The target is orotate phosphoribosyltransferase from Clostridia, an enzyme of pyrimidine synthesis. Its site is the face of a helix, mixing nonpolar side chains with a glutamate, and a neighboring strand.

Target sequence: MNSRIEEMADLRSAKNPKARIKILKGHFATSNSHLNTYIDMSTVKTRHNNSREAAKVLAEEYLTNTYVNTIVCLDETEVIGTFLAEQLADSNRMSLSAGNNISVVTPEYHSMGQMLFRDNKQRMIKDQQVMILAASVTTGKTILRAIESVLYYGGTVCAVCAIFSAVSRVAGMEIKTIFTSRDLPDYRAYEPADCPMCQEGRRVEAIVNSFGYSELK

The starting design is a helical minibinder of 67 residues: QSMLERIEEYVKESKSLSPKQRRAIRRFLARMRKKGETDDDAIRLAFARVMRKNGINYFEFMSFLHR

The two are predicted to dock like this:
Amino acid sequence: MNSRIEEMADLRSAKNPKARIKILKGHFATSNSHLNTYIDMSTVKTRHNNSREAAKVLAEEYLTNTYVNTIVCLDETEVIGTFLAEQLADSNRMSLSAGNNISVVTPEYHSMGQMLFRDNKQRMIKDQQVMILAASVTTGKTILRAIESVLYYGGTVCAVCAIFSAVSRVAGMEIKTIFTSRDLPDYRAYEPADCPMCQEGRRVEAIVNSFGYSELK
Amino acid sequence: QSMLERIEEYVKESKSLSPKQRRAIRRFLARMRKKGETDDDAIRLAFARVMRKNGINYFEFMSFLHR
């Protein structure tokens, strides 16, 4: 089996090499664009050692300056979020959140992408300092919807962080990350009609979206 | 079409809003217009707080925006 998935290269944090994502160069499609790079988050989201070390990198940005009650996890980042809560709440650290019992919650999604917190979870948002954690941020639209939802349920957004972000701010809030577009200087997204890879006759190799990577044959 | 215009259509067309809720939305629209706020994202975030404060259903509003 000559799957392109086995050809993925590691991109590692200089601060912590186990905080890593995988990169594959090629010709990929989303619903709205063609991409020259696929960013695979499966290792950092699902392997506990990598998730823990990614959480350590993120936590360093918040220990002394941010008070957190709740982490809202997007993009299936609950494992990272749990370790992040552990780092921020650690009573042996100089952390504003030391000793907190930090809640780790995920929204449910209704039609059109609305984020819902059921009644039994709303108390973890209402009157709480909420950190939003995402895996990958491109335009920031999903982050904006998360902020809207937290505000609607009566919380305060104290921080936004991600494993990777192509933008540095959304709604006036800095997005702190492990990786940025500086780590991927050749990354390009194109309109399908103007894609130079299509114009060169290169076939789309896979469909990519928030659900993953699906190779085309 | 601007977010203020879409919220104005919502207050006119919604069948689920109480008179008190309609007044709250109209006051919000007046405040945003007086400030000259034109950033749709800022307007959406400010409106989310108004909806919570006045018991306005967020999901009905979002469904209205997508019709």
């Amino acid at each position: 089996m000559n799957s392109r998935i086995e050809e993925m290269a590691d991109l590692r944090s200089a601060k912590n090499p186990k905080a890593r994502i995988k990169i594959l160069k090629g010709h990929f499609a989303t619903s709205n664009s063609h991409l020259n790079t696929y960013i695979d988050m499966s290792t950092v989201k699902t392997r506990h050692n990598n998730s823990r070390e990614a959480a350590k990198v993120l936590a360093e940005e918040y220990l002394t300056n941010t008070y957190v009650n709740t982490i809202v996890c997007l993009d299936e980042t609950e494992v990272i979020g749990t370790f992040l809560a552990e780092q921020l709440a650690d009573s042996n650290r100089m952390s504003l959140s030391a000793g907190n019992n930090i809640s780790v919650v995920t929204p449910e999604y209704h039609s059109m992408g609305q984020m819902l917190f059921r009644d039994n979870k709303q108390r973890m948002i209402k009157d709480q300092q909420v950190m939003i954690l995402a895996a990958s941020v491109t335009t920031g639209k999903t982050i904006l919807r998360a902020i809207e939802s937290v505000l609607y349920y009566g919380g305060t957004v104290c921080a936004v962080c991600a494993i990777f972000s192509a933008v540095s701010r959304v709604a006036g809030m800095e997005i702190k990350t492990i990786f940025t577009s500086r780590d991927l200087p050749d990354y390009r997204a194109y309109e399908p009609a103007d894609c130079p890879m299509c114009q060169e006759g290169r076939r789309v190799e896979a469909i990519v979206n928030s659900f993953g990577y699906s190779e085309l044959k | 079409q601007s977010m203020l215009e879409r919220i104005e259509e919502y207050v006119k067309e919604s069948k689920s809003l109480s008179p008190k809720q309609r007044r709250a939305i109209r006051r919000f629209l007046a405040r945003m217009r007086k400030k000259g706020e034109t950033d749709d994202d800022a307007i959406r975030l400010a409106f989310a707080r108004v909806m919570r404060k006045n018991g306005i259903n967020y999901f009905e509003f979002m469904s209205f925006l997508h019709r």

All structures and binding effects described here are computed predictions, not measurements. Binder helix 3 lies along target L144, I147, E148, L151 and Y152, while helix 4 reaches the target strand at Q114, M115 and L116. Each step makes substitutions in the template, the best binder so far.

The first step makes K12R and M62H. K12, in helix 1, has no lasting target contact, and M62, in helix 4, rests against target Q114. The result is a better predicted binder and becomes the template. H62 keeps the Q114 contact and adds a hydrogen bond to target E148, the likely source of the gain, though K12R is not tested separately. Binder Y58 loses its backbone hydrogen bond to target Y152.

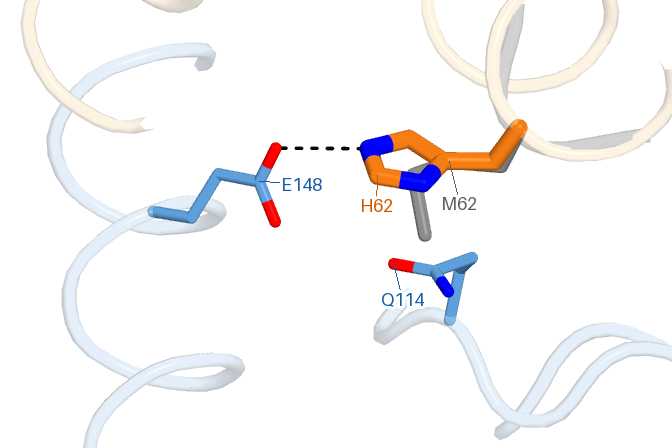
M62H is shown near target Q114 and E148, with the old side chain gray, the new one orange and target residues blue. Only one of the repeated predictions is pictured each time, with dashes for its possible hydrogen bonds; the discussion ignores those that don't recur across predictions.

Next come Y58N, H62L and S63W, all in helix 4. Y58 lies against target Q114, E148 and Y152, H62 bonds to E148, and S63 grazes target M112. The combination is computed to be highly unfavorable and is dropped. The variant cannot be placed reliably, but leucine cannot make the histidine's hydrogen bond, and asparagine offers much less packing surface than tyrosine.

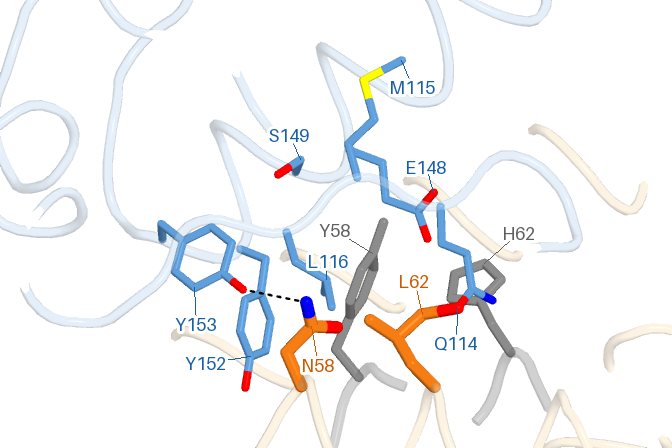
Y58N and H62L are shown with target residues including Q114, E148 and Y152.

In helix 3, D41E and A48S alter residues that touch target L144 and Y152, respectively. The pair is expected to reduce affinity, so the template stays. E41 still meets L144, and S48 hydrogen-bonds to the backbone of target E148 and Y152. Those bonds may not repay the cost of taking a hydroxyl out of water and fitting it between helices.

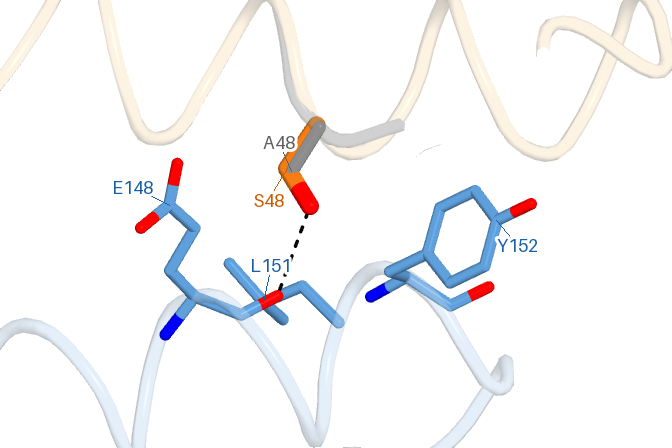
A48S appears beside target E148, L151 and Y152.

The next step combines M51V, F59W and S63I. M51 contacts target Y152, F59 nestles among target H110, Q114, M115 and L116, and S63 brushes M112. This is a much poorer predicted binder, and it is set aside. No dependable arrangement emerges, though tryptophan may be too large for the phenylalanine's space.

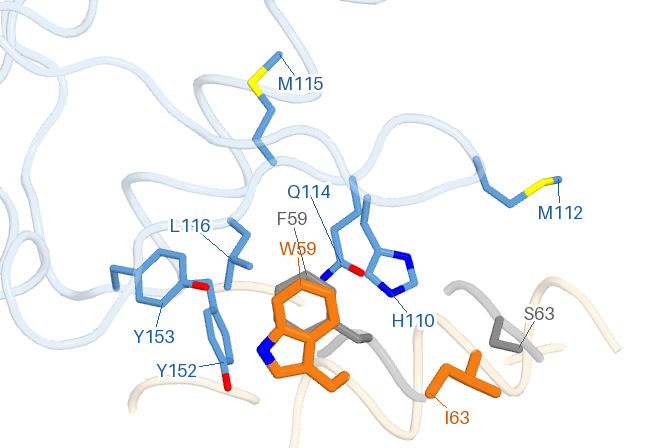
F59W and S63I are drawn with target H110, M112, Q114, M115, L116 and nearby tyrosines.

L45A and F59M change one nonpolar contact on each interface helix. L45 sits among target L144, I147, E148 and L151, while F59 covers the strand. The variant is expected to be a far weaker binder and is not kept. Its position on the target is uncertain, plausibly because both patches lose hydrophobic coverage at once.

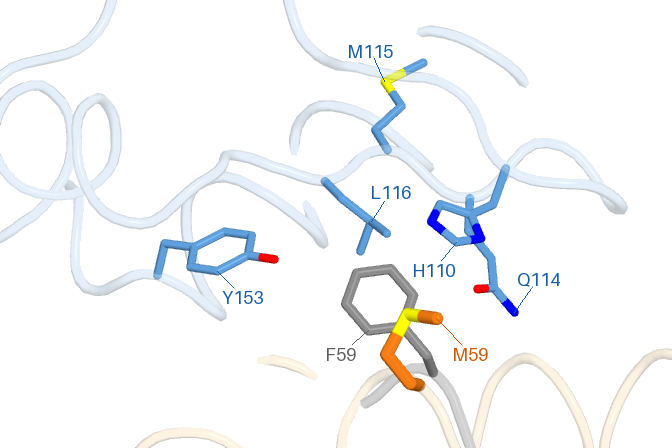
F59M is shown with target H110, Q114, M115, L116 and Y153.

R49A, N57K and Y58N follow. R49 leans on target L151, the loop residue N57 skims target Y152, and Y58 meets Q114, E148 and Y152. Together they are expected to reduce affinity sharply, leaving the template unchanged. There is no trustworthy complex to inspect. Y58N has now appeared in two large setbacks, which casts suspicion on it without isolating it.

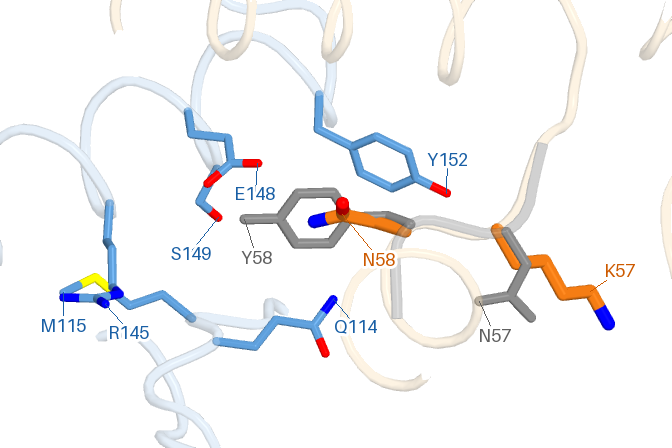
Y58N and N57K appear with target residues including Q114, E148 and Y152.

Another step makes A42Q, H62Y and S63A. A42, in helix 3, has no regular partner, H62 contacts target Q114 and E148, and S63 just reaches M112. These substitutions are computed to be favorable, and all are carried forward. Q42 hydrogen-bonds to the backbone of target A171, Y62 keeps the bond to E148 while also packing against it, and A63 makes no steady contact. Binder Y58 gains hydrogen bonds to target S149 and the M115 backbone. The benefit may be spread across this wider interface.

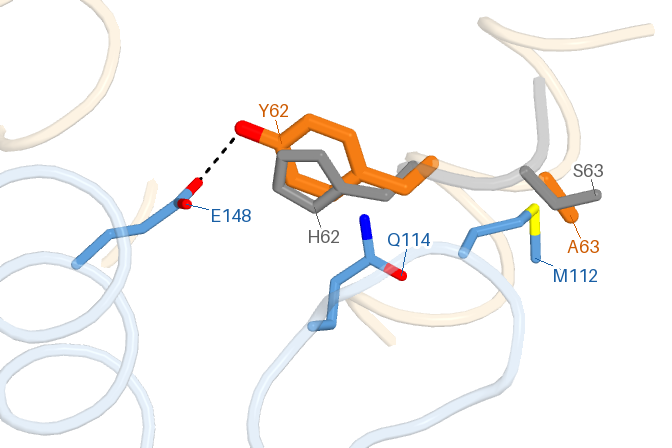
H62Y and S63A are drawn beside target M112, Q114 and E148.

D41M, Q42T and A48E all fall in helix 3. D41 touches target L144, Q42 bonds to A171, and A48 sits against target E148 and Y152. A far poorer predicted binder results, and it is discarded. Its placement is unresolved, but a glutamate at position 48 would probably crowd the target helix and be repelled by E148.

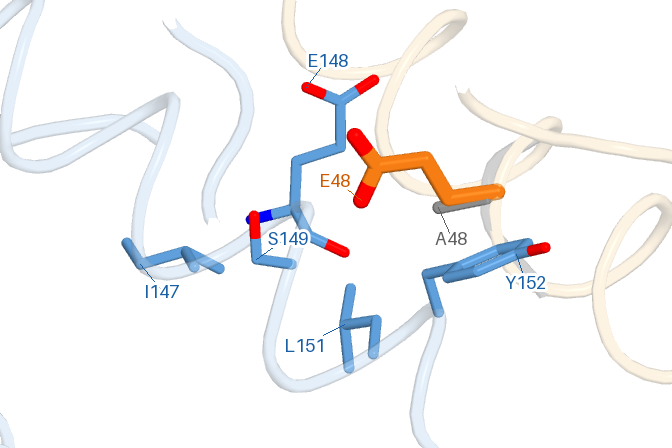
A48E, with the variant laid onto the template's pose, is shown near target E148, L151 and Y152.

The following step brings I56T, Y58E and A63P. The backbones of I56 and Y58 bond to target Y152, the Y58 side chain lies between target helix and strand, and A63 has no steady partner. The set is computed to be strongly unfavorable, and the template stands. With no reliable model, the likely culprits are a negative charge beside target E148 and a proline disrupting helix 4.

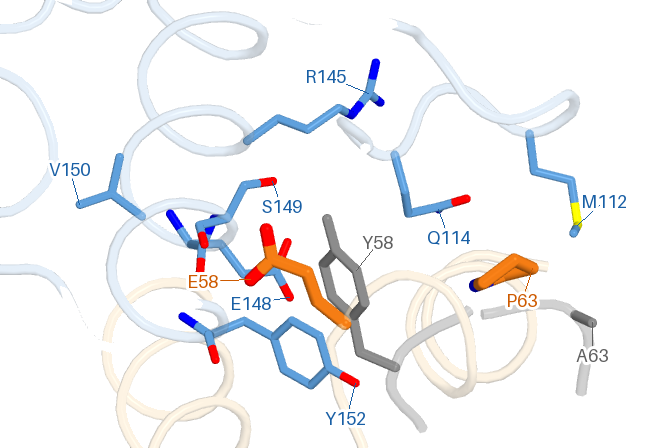
Y58E and A63P are overlaid on the template's pose near target M112, Q114, E148 and Y152.

M51E, Y58K and F59K put charges in place of two residues touching target Y152 and the phenylalanine on the strand. This variant is expected to be a much weaker binder and is dropped. It finds no convincing fit, perhaps because burying charged groups against largely nonpolar surfaces is costly.

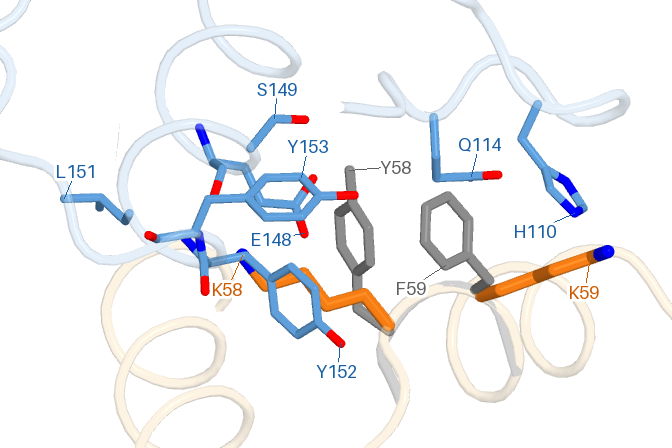
Y58K and F59K are superimposed on the template's pose beside target H110, Q114, E148 and Y152.

Then come M51A, Y58L and Y62H. M51 rests on target Y152, Y58 packs broadly and bonds to target S149 and M115, and Y62 engages Q114 and E148. The trio is expected to enhance affinity and forms the new template. A51 still touches Y152, L58 packs against E148 and Y152 and retains its backbone bond, and H62 hydrogen-bonds to both Q114 and E148. Binder A48 loses its packing against Y152. The tyrosine's side-chain bonds at position 58 thus appear dispensable in this setting, although no single substitution can claim the gain.

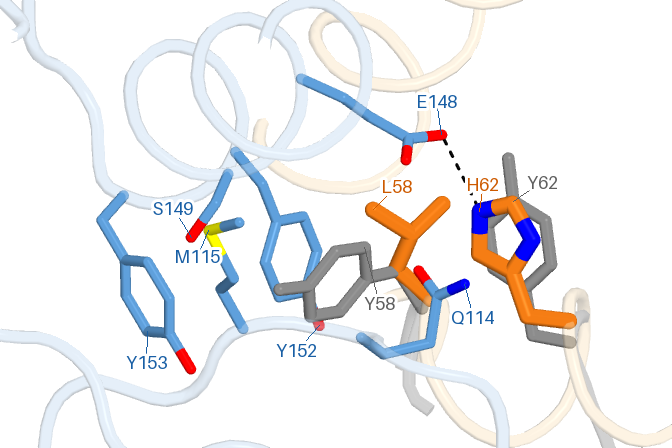
Y58L and Y62H appear with target residues including Q114, E148, S149 and Y152.

R49V and H62R replace the arginine lying on target L151 and the histidine bridging Q114 and E148. The design is a poorer predicted binder, so neither is kept. V49 still touches L151. R62 forms a salt bridge with E148, but it loses the hydrogen bond to Q114 and approaches target R145, whose like charge may offset the attraction. Binder R52 also loses its bonds to the backbone of target Y152 and Y153.

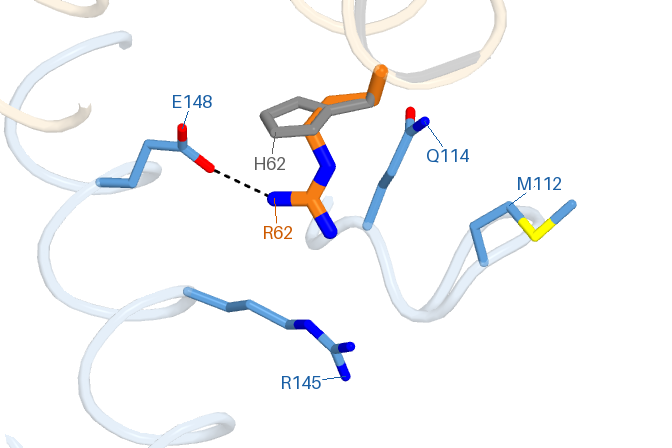
H62R is drawn with target M112, Q114, R145 and E148.

The next substitutions are R52I, I56W and F59V. R52 bonds to the target backbone at Y152 and Y153, near the end of the helix. The I56 backbone bonds to Y152, and F59 covers the strand and Y153. Affinity is expected to fall steeply, and the template is retained. The geometry is uncertain, but isoleucine cannot supply arginine's side-chain hydrogen bonds, and valine probably leaves much of the F59 patch bare.

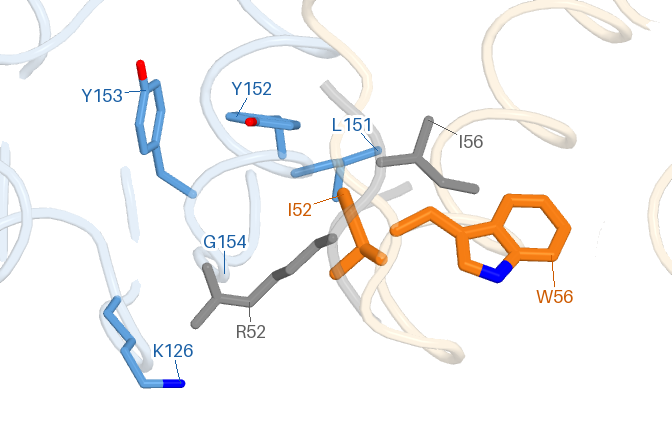
R52I and I56W are shown near target K126, L151, Y152, Y153 and G154.

D41V, L45M and A48I return to helix 3. D41 meets target L144, L45 fills the patch around I147 and L151, and A48 lightly touches E148, L151 and Y152. The changes are computed to be very unfavorable and are left behind. No clear docking is found. Branched isoleucine at position 48 may hold the helices apart, consistent with the earlier serine and glutamate variants.

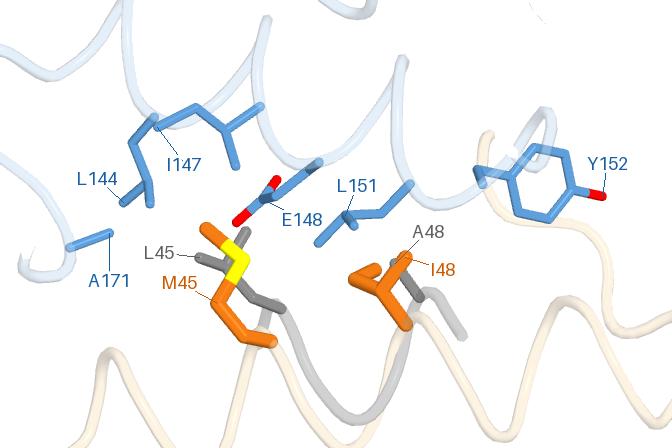
L45M and A48I appear with target residues including L144, I147, E148 and L151.

D41N and A51I modify the contacts with target L144 and Y152, respectively. The outcome is a much poorer predicted binder, which is not adopted. Both new side chains keep those partners, yet binder I56 and L58 lose their backbone bonds to Y152, and binder R44 comes off L144. Isoleucine, branched close to the backbone, may displace the adjoining loop, though the lost charge at position 41 could also matter.

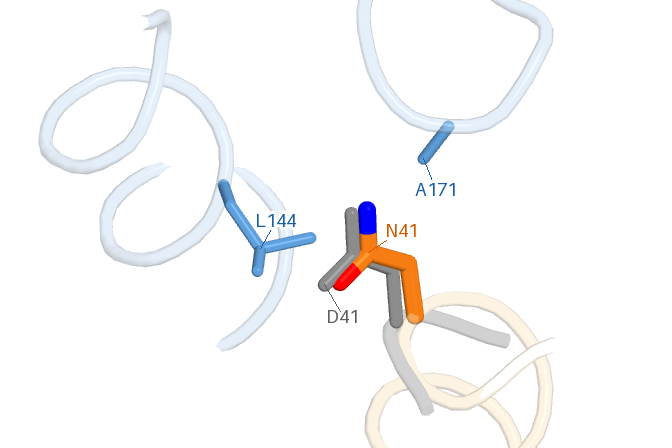
D41N is drawn beside target L144 and A171.

R44A, A51M and F59M are made together. R44 forms a salt bridge with target E148 and touches L144, A51 meets Y152, and F59 spans the strand and Y153. This design is expected to be a far weaker binder, and the template holds. A44 only grazes E148, M51 still contacts Y152, and M59 no longer reaches M115 or Y153. Binder A48 gains packing, while R52 loses its bond to Y152. Since earlier templates carry M51, the missing salt bridge and aromatic ring are the likelier causes.

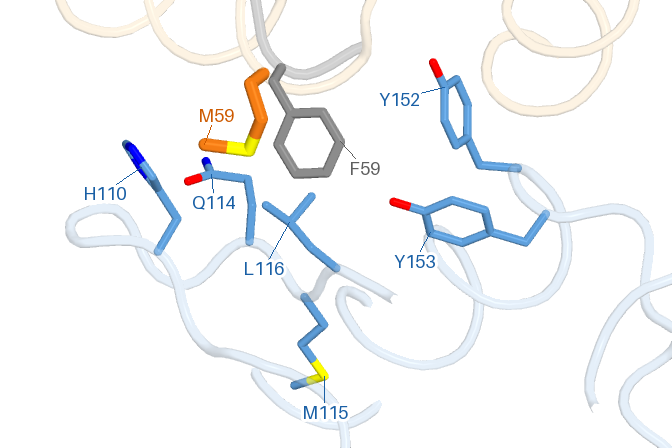
F59M is shown among target H110, Q114, M115, L116, Y152 and Y153.

The best design overall carries K12R, A42Q, M51A, Y58L, M62H and S63A. It is a far better predicted binder than the starting design, and its interface is modelled with confidence.

Final sequence: QSMLERIEEYVRESKSLSPKQRRAIRRFLARMRKKGETDDDQIRLAFARVARKNGINLFEFHAFLHR

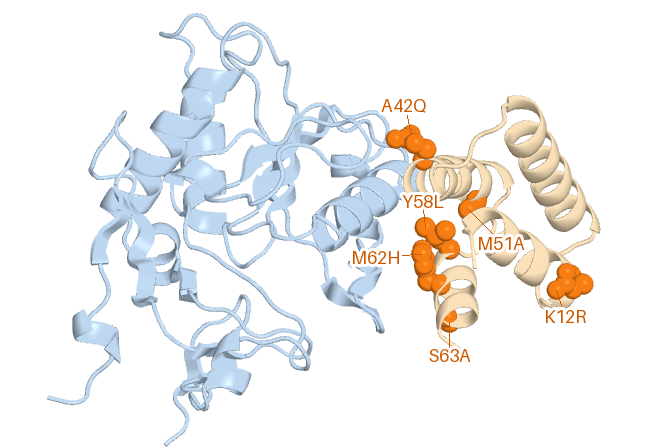
The whole final complex shows the target in pale blue and the binder in pale orange, with side chains that differ from the start as orange spheres.

For this target, the predictions favor a nonpolar center: binder L45 against target L144, I147 and L151, binder F59 on the strand, and leucine or tyrosine at position 58 against target Y152. Around it they favor well-placed polar groups. Binder R44 pairs with target E148, histidine or tyrosine at position 62 hydrogen-bonds to the same glutamate, Q42 and R52 reach the target backbone, and the backbones of positions 56 and 58 hold Y152. The best design also keeps aspartate at 41 and has alanine at both 48 and 51.

Because every step changes several residues, the cautions for individual positions are inferences. The predictions disfavor enlarging binder position 48, putting branched side chains at 51, replacing F59, introducing charges at 48, 51, 58 or 59, and placing arginine at 62 next to target R145.